Client: Which surface of this Clostridium DUF2577 domain-containing protein does the nanobody cover?

Target: MSKLNELIKREALSAVANSKPVNVLYGEVIQINPLIIRINQQKDYSEEFLVLTRNVTDYDVYIKKDNGEKEKHTIYNSLEKGEIVILLRVQGGQEFIVWDRRG

Starting nanobody: QVQLQESGGGSVQAGGSLKLSCAASGRTFGLLTMGWFRQAPGQDREFVATIIFTGSTNYADSVKGRFTISRDNAKNTGYLQMNSLKPEDTAVYYCAATRILFTEREEDFAYWGQGTQVTVSS

Predicted complex (target, then binder):
């Protein structure tokens, strides 16, 4: 009875894992150039598996000056080694959206 | 890596329409953001439009309502439908791709096509 229950649970967990569902994960930036992120302390993912949001990249803002003209400024928000990031797994694949820093 | 090739450029009279294509090879677009930039003679390259893997789009103000970006993942091809063309739309149009969602900055795009000329006469 307990051996059968363990087998059923193991097969169910394996079936869920094989579907690679969308989930929220944490990763650590272990290298920048090229970008490498370690997920769950188990597997490193290189750039081809990662998609970045504006929250973790450089981006431009336009600030209105006193004369009404808009001036372009760049916010330098690129990732640094050692940072912890929030990841979204894209279902069905090994790709991840690097959404933002956890802090 | 991905290689990009534009097609569909040409000459058209003001008010006309053209549809540009961007074929990707080497690998699929996948999760890459695809975009179009353009450069008129003597001008800086400027953002035109982007489309991300979900189908969400963003447009430069100068083309909103006239241009439509789309992608066909099965054909690994992006498109730019250009309607109500004006002489100021005359430029070399470049297809580009990046791993960054929703960016207008050309320096964020890692992959570029060679460009296709669009000429709009009055």
């Amino acid at each position: 009875m307990s051996k059968l229950n363990e087998l059923i649970k193991r097969e169910a967990l394996s079936a869920v894992a094989n579907s690679k569902p969308v989930n929220v994960l944490y990763g650590e930036v272990i290298q920048i150039n090229p970008l490498i992120i370690r997920i769950n302390q188990q597997k490193d993912y290189s750039e081809e598996f990662l998609v970045l949001t504006r929250n973790v990249t450089d981006y431009d803002v336009y600030i209105k000056k006193d004369n009404g003209e808009k001036e372009k400024h760049t916010i330098y928000n690129s990732l640094e080694k050692g940072e912890i990031v929030i990841l979204l797994r894209v279902q069905g694949g090994q790709e991840f959206i690097v959404w933002d820093r956890r802090g | 890596q991905v290689q990009l090739q534009e097609s569909g450029g040409g000459s058209v009279q003001a008010g006309g329409s053209l549809k540009l294509s961007c074929a990707a090879s080497g690998r699929t677009f996948g999760l890459l953001t695809m975009g179009w930039f353009r450069q008129a003679p003597g001008q800086d390259r400027e953002f035109v439009a982007t489309i991300i893997f979900t189908g969400s789009t963003n447009y430069a103000d100068s083309v909103k309502g006239r241009f439509t970006i789309s992608r066909d993942n099965a054909k690994n091809t992006g498109y730019l439908q250009m309607n109500s063309l004006k002489p100021e739309d005359t430029a070399v149009y470049y297809c580009a791709a990046t791993r960054i969602l929703f960016t207008e900055r050309e320096e964020d795009f890692a992959y570029w096509g060679q460009g296709t000329q669009v000429t709009v006469s009055s």

Consultant: It covers hydrophobic strand residues and the acidic patches flanking them, mainly through CDR3. Numbering is sequential along each chain, with no antibody scheme. All structures and binding outcomes here are computed, not measured.

Client: What does the first step, phenylalanine 53 to isoleucine in CDR2, do?

Consultant: The calculation disfavors it. Phe53 rests against target Ile97, while the variant has no reliable placement, leaving the cause unclear.

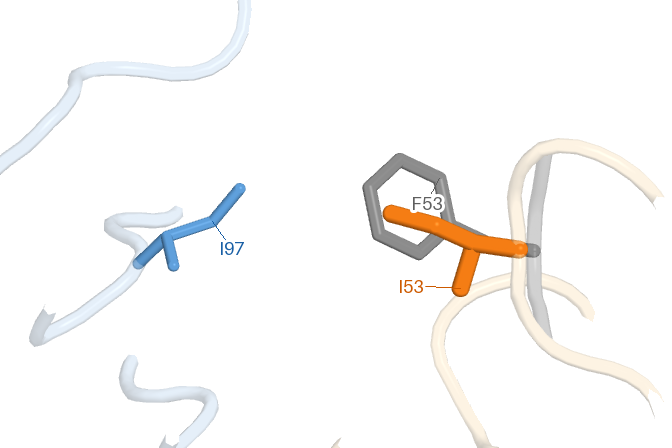
Phenylalanine 53 to isoleucine near target Ile97, with the old side chain gray, the new orange and target residues blue. Only one of the repeated predictions is pictured each time, with dashes for its possible hydrogen bonds; the text counts only contacts that most of the models share.

Client: And isoleucine 100 to phenylalanine, in CDR3?

Consultant: The modelled interface deteriorates. Ile100 nestles against target Leu52 and Thr57; with phenylalanine, no dependable pose emerges. The ring may be too bulky there.

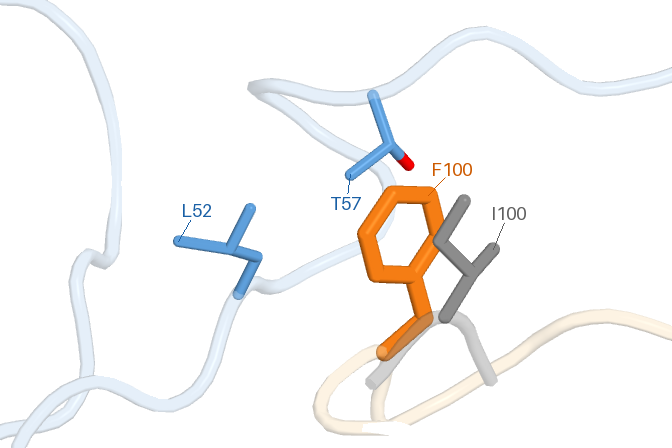
Isoleucine 100 to phenylalanine beside target Leu52 and Thr57.

Client: What about threonine 98 to alanine with phenylalanine 102 to tyrosine, both in CDR3?

Consultant: The pair is favored and becomes the incumbent, our running best. Residue 98 makes no stable contact either way. Phe102 hydrogen-bonds through its backbone to target Arg54, whereas Tyr102 lies against that arginine, a common aromatic pairing. Binder Leu31 also trades target Glu95 for Ile97. Neither mutation can take sole credit.

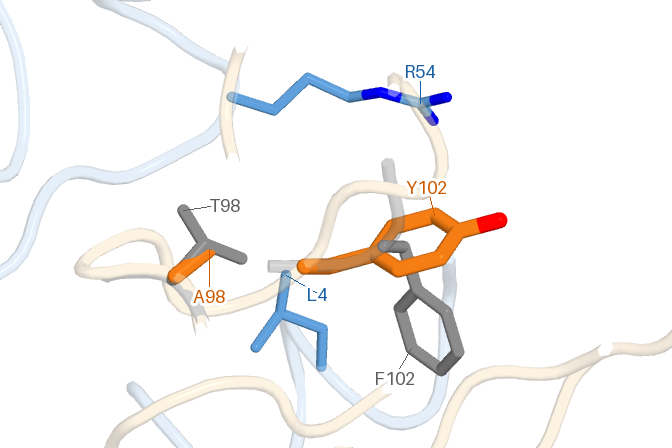
Phenylalanine 102 to tyrosine and threonine 98 to alanine, with target Leu4 and Arg54.

Client: Next, phenylalanine 53 to alanine with aspartate 108 to asparagine in CDR3?

Consultant: The modelled interface improves, and both carry forward. Phe53 by now has no lasting contact, nor does alanine. Asp108 only grazes target Asp58, but Asn108 hydrogen-bonds to its backbone. Binder Leu32 gains target Val51, and binder Arg105 moves its hydrogen bond from target Asp58 to Thr74. Removing a negative charge beside an acid plausibly helps, though this step cannot isolate that.

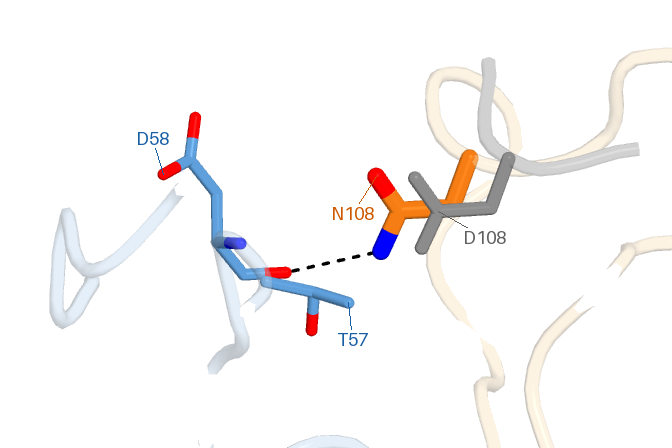
Aspartate 108 to asparagine beside target Thr57 and Asp58.

Client: How does isoleucine 100 to alanine fare?

Consultant: It is strongly disfavored. Packing against target Leu52 and Thr57 dwindles to light contact with Val51 and Leu52, and binder Tyr102 loses its hold on target Arg54. Given the phenylalanine result, this site seems to need a medium-sized hydrophobic group.

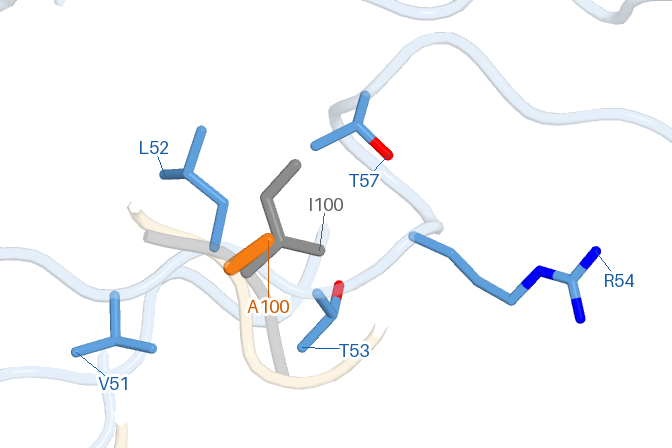
Isoleucine 100 to alanine among target Val51, Leu52, Arg54 and Thr57.

Client: And tyrosine 102 to phenylalanine with arginine 105 to lysine, in CDR3?

Consultant: The modelled interface deteriorates sharply. Arg105 lies along target Asp58, Tyr59 and Asp60, forming a salt bridge to Asp60 and a hydrogen bond to Thr74. Lysine keeps only the bridge. Phe102 scarcely reaches target Arg54, and binder Leu32 and Asn108 lose their contacts. Charge alone may not replace arginine's broad, flat tip, but either mutation could be responsible.

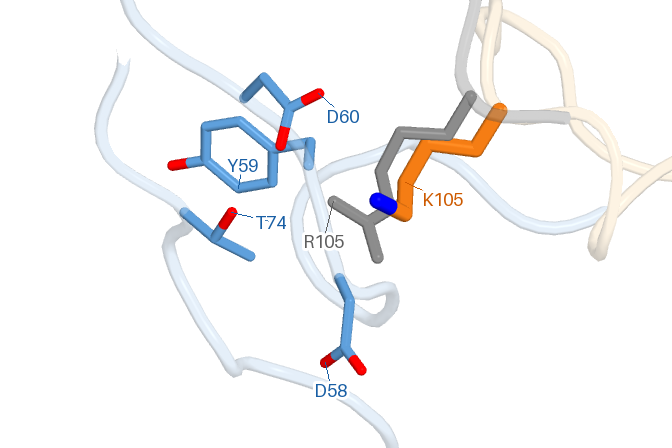
Arginine 105 to lysine with target Asp58, Tyr59, Asp60 and Thr74.

Client: What of asparagine 108 to tyrosine?

Consultant: The calculation heavily disfavors it. Tyrosine keeps the bond to target Asp58's backbone, adds one to Ser78, and presses against Thr57 and Asp58. However, binder Arg105 loses packing with target Tyr59 and Asp60, and binder Leu32 with target Val51. The ring may gain its contacts at the wider interface's expense.

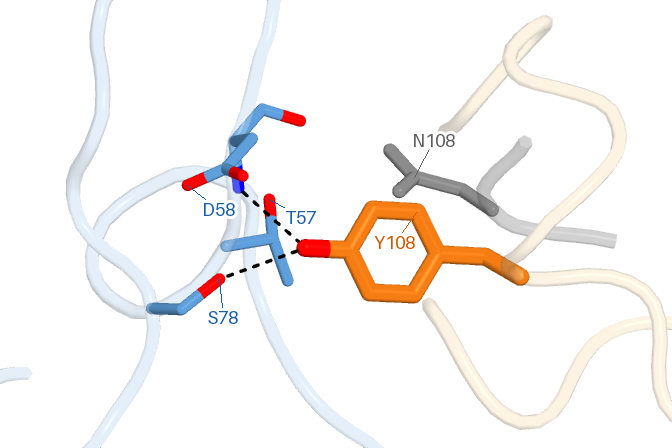
Asparagine 108 to tyrosine with target Thr57, Asp58 and Ser78.

Client: And leucine 32 to glycine, in CDR1?

Consultant: This step is favored, giving a new incumbent. Leucine leans on target Val51, which glycine merely brushes. Binder Leu31 exchanges target Ile97 for Val90 and Glu95. Binder Arg99 gains a hydrogen bond to target Glu48's backbone, while binder Arg27 loses its own bond there and its salt bridge to target Glu95. Removing the side chain perhaps lets the loops resettle.

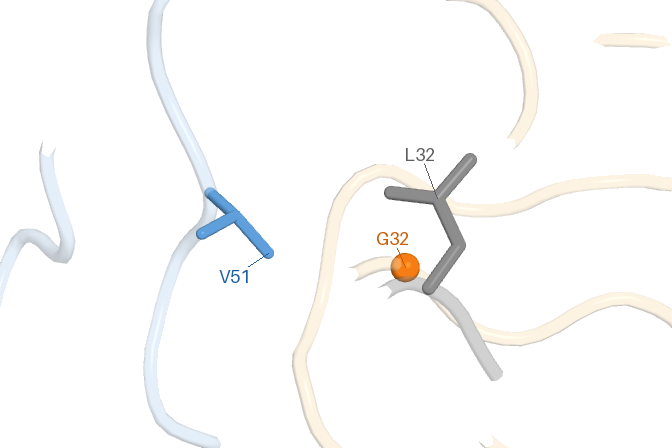
Leucine 32 to glycine beside target Val51.

Client: Then glycine 32 to alanine with isoleucine 100 to glycine?

Consultant: They are strongly disfavored, and the binder cannot be placed with confidence. Gly32 has little contact to lose, but glycine at 100 removes the side chain covering target Leu52 and Thr57. That echoes alanine at 100, although the mutation at 32 may contribute.

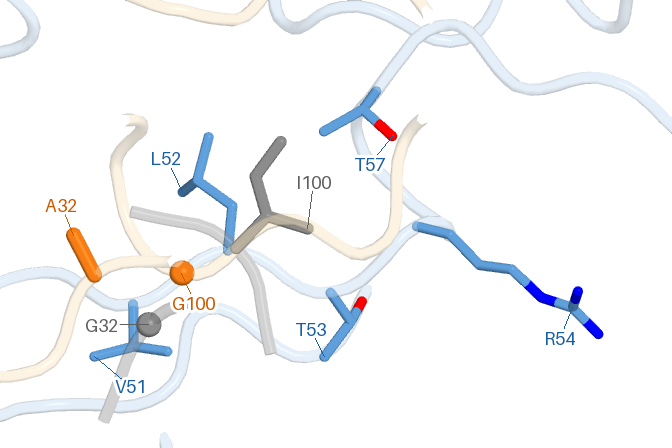
Isoleucine 100 to glycine and glycine 32 to alanine, near target Val51, Leu52 and Thr57.

Client: What does asparagine 108 to phenylalanine do?

Consultant: The modelled interface deteriorates greatly. The ring touches target Asp58, but lacks a donor to replace asparagine's hydrogen bond to that backbone. Binder Leu31 also loses target Val90. The missing bond cannot be the whole story at 108, since tyrosine retains it.

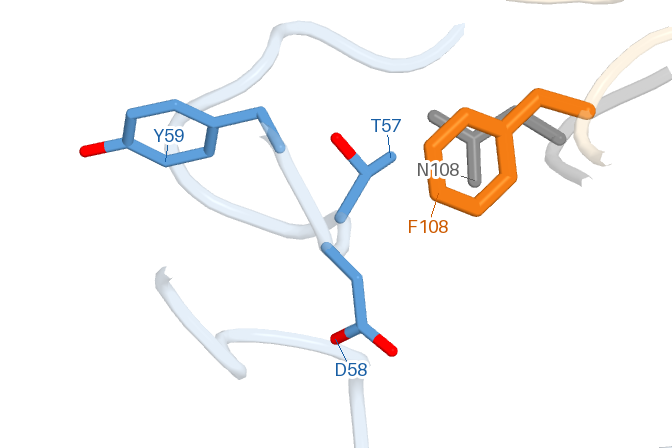
Asparagine 108 to phenylalanine with target Thr57, Asp58 and Tyr59.

Client: How about glycine 32 to methionine with arginine 99 to valine in CDR3?

Consultant: The pair is disfavored by a wide margin. Arg99 hydrogen-bonds to the backbones of target Glu47, Glu48 and Leu50 and pairs with Glu95's charge. Valine gives these up, keeping the main-chain bond to target Leu52 and touching Val51. Met32 finds no steady partner, and binder Leu31 loses target Val90. Binder Arg27 takes over several of Arg99's partners, apparently without compensating.

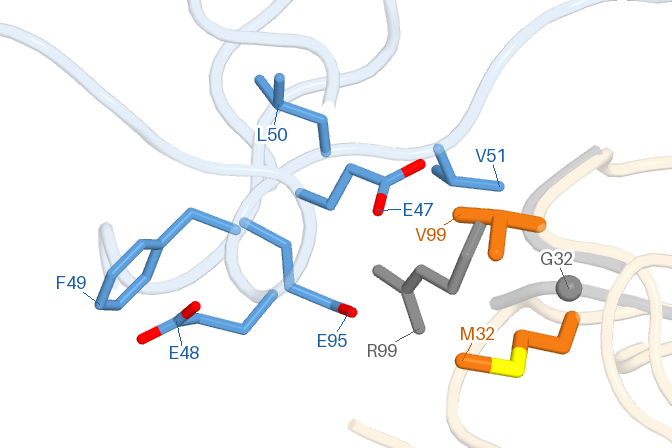
Arginine 99 to valine and glycine 32 to methionine, with target Glu47 through Val51 and Glu95.

Client: And glycine 30 to histidine in CDR1, with arginine 99 to leucine?

Consultant: The calculation disfavors them. Either residue at 30 just skims target Glu95. Leu99 keeps only the main-chain bond to target Leu52. Binder Thr28 picks up target Phe49 and Glu95, while binder Leu31 loses target Val90. Losing arginine's polar network is the likely cost.

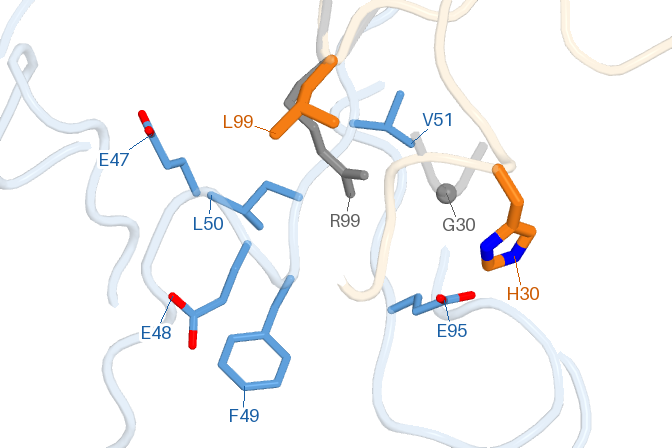
Arginine 99 to leucine and glycine 30 to histidine, with target Glu47 through Val51 and Glu95.

Client: What about tyrosine 102 to serine with arginine 105 to asparagine?

Consultant: The modelled interface deteriorates severely, leaving no trustworthy pose. In the incumbent, Tyr102 only grazes target Arg54, while Arg105 rests on target Asp58 and bridges to Asp60. Short, neutral asparagine cannot form that salt bridge, which may explain part of the loss.

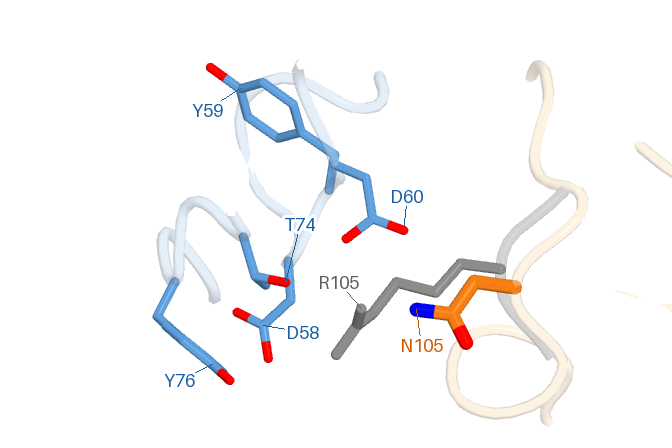
Arginine 105 to asparagine near target Asp58, Tyr59 and Asp60.

Client: And leucine 31 to valine in CDR1, with arginine 105 to tyrosine?

Consultant: This is heavily disfavored, with no convincing bound arrangement. Leu31 spans target Val51, Val90 and Glu95, where valine may fall short, and tyrosine lacks Arg105's charge for target Asp60. Their effects cannot be separated.

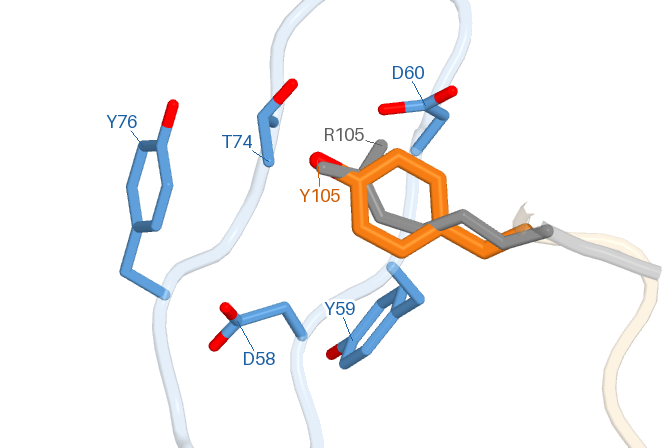
Arginine 105 to tyrosine near target Asp58, Asp60 and Tyr76.

Client: What follows from arginine 105 to isoleucine with asparagine 108 to arginine?

Consultant: The calculation strongly disfavors the combination. The side chains bonding to target Asp60 and the Asp58 backbone are both replaced, and the pose becomes uncertain. A positive charge at 108 apparently cannot make up for them.

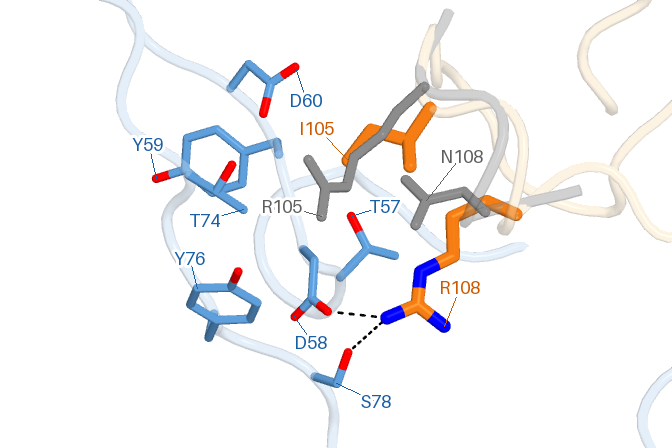
Arginine 105 to isoleucine and asparagine 108 to arginine, near target Asp58, Asp60 and Ser78.

Client: And asparagine 108 to tryptophan?

Consultant: The modelled interface deteriorates sharply. Tryptophan preserves the bond to target Asp58's backbone and covers Thr57, Asp58 and Ser78. Binder Arg27 gains a hydrogen bond to target Glu48, while binder Tyr111 loses one to target Glu47. These contacts do not explain so large a drop, though all three aromatic results suggest bulk is unwelcome.

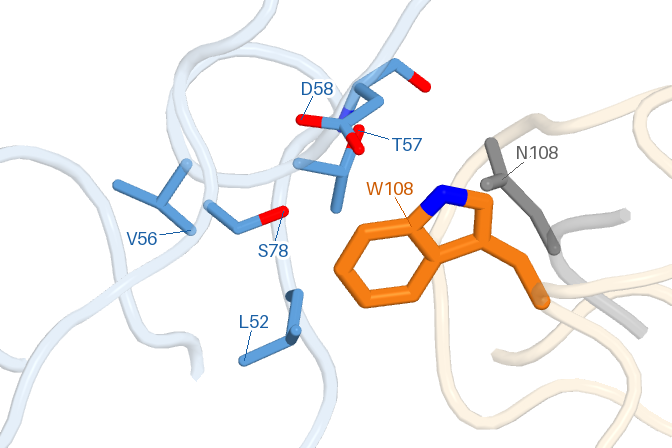
Asparagine 108 to tryptophan near target Thr57, Asp58 and Ser78.

Client: Which design is best overall?

Consultant: The incumbent carrying Gly32, Ala53, Ala98, Tyr102 and Asn108. The calculation favors it greatly over the start, with moderate confidence in its interface.

Its sequence: QVQLQESGGGSVQAGGSLKLSCAASGRTFGLGTMGWFRQAPGQDREFVATIIATGSTNYADSVKGRFTISRDNAKNTGYLQMNSLKPEDTAVYYCAAARILYTEREENFAYWGQGTQVTVSS

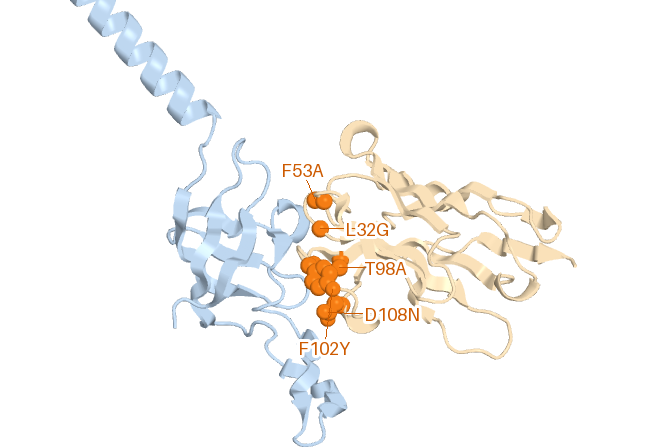
The final complex, with target pale blue, binder pale orange and mutated side chains as orange spheres.

Client: So what does this target want from a binder?

Consultant: The predictions favor an aliphatic center: binder Leu31 on target Val51 and Val90, Ile100 on target Leu52 and Thr57, and Leu101 on target Val51, with the backbones of binder residues 99 and 101 bonded to target Leu52. Around it, they favor Arg99 for target Glu95 and nearby backbone oxygens, Arg105 for target Asp60, and a compact, neutral donor at 108 for target Asp58's backbone. Glycine is preferred to leucine at binder position 32. They disfavor shrinking or enlarging Ile100, aromatic rings at 108 and, on evidence from paired mutations only, replacing either arginine.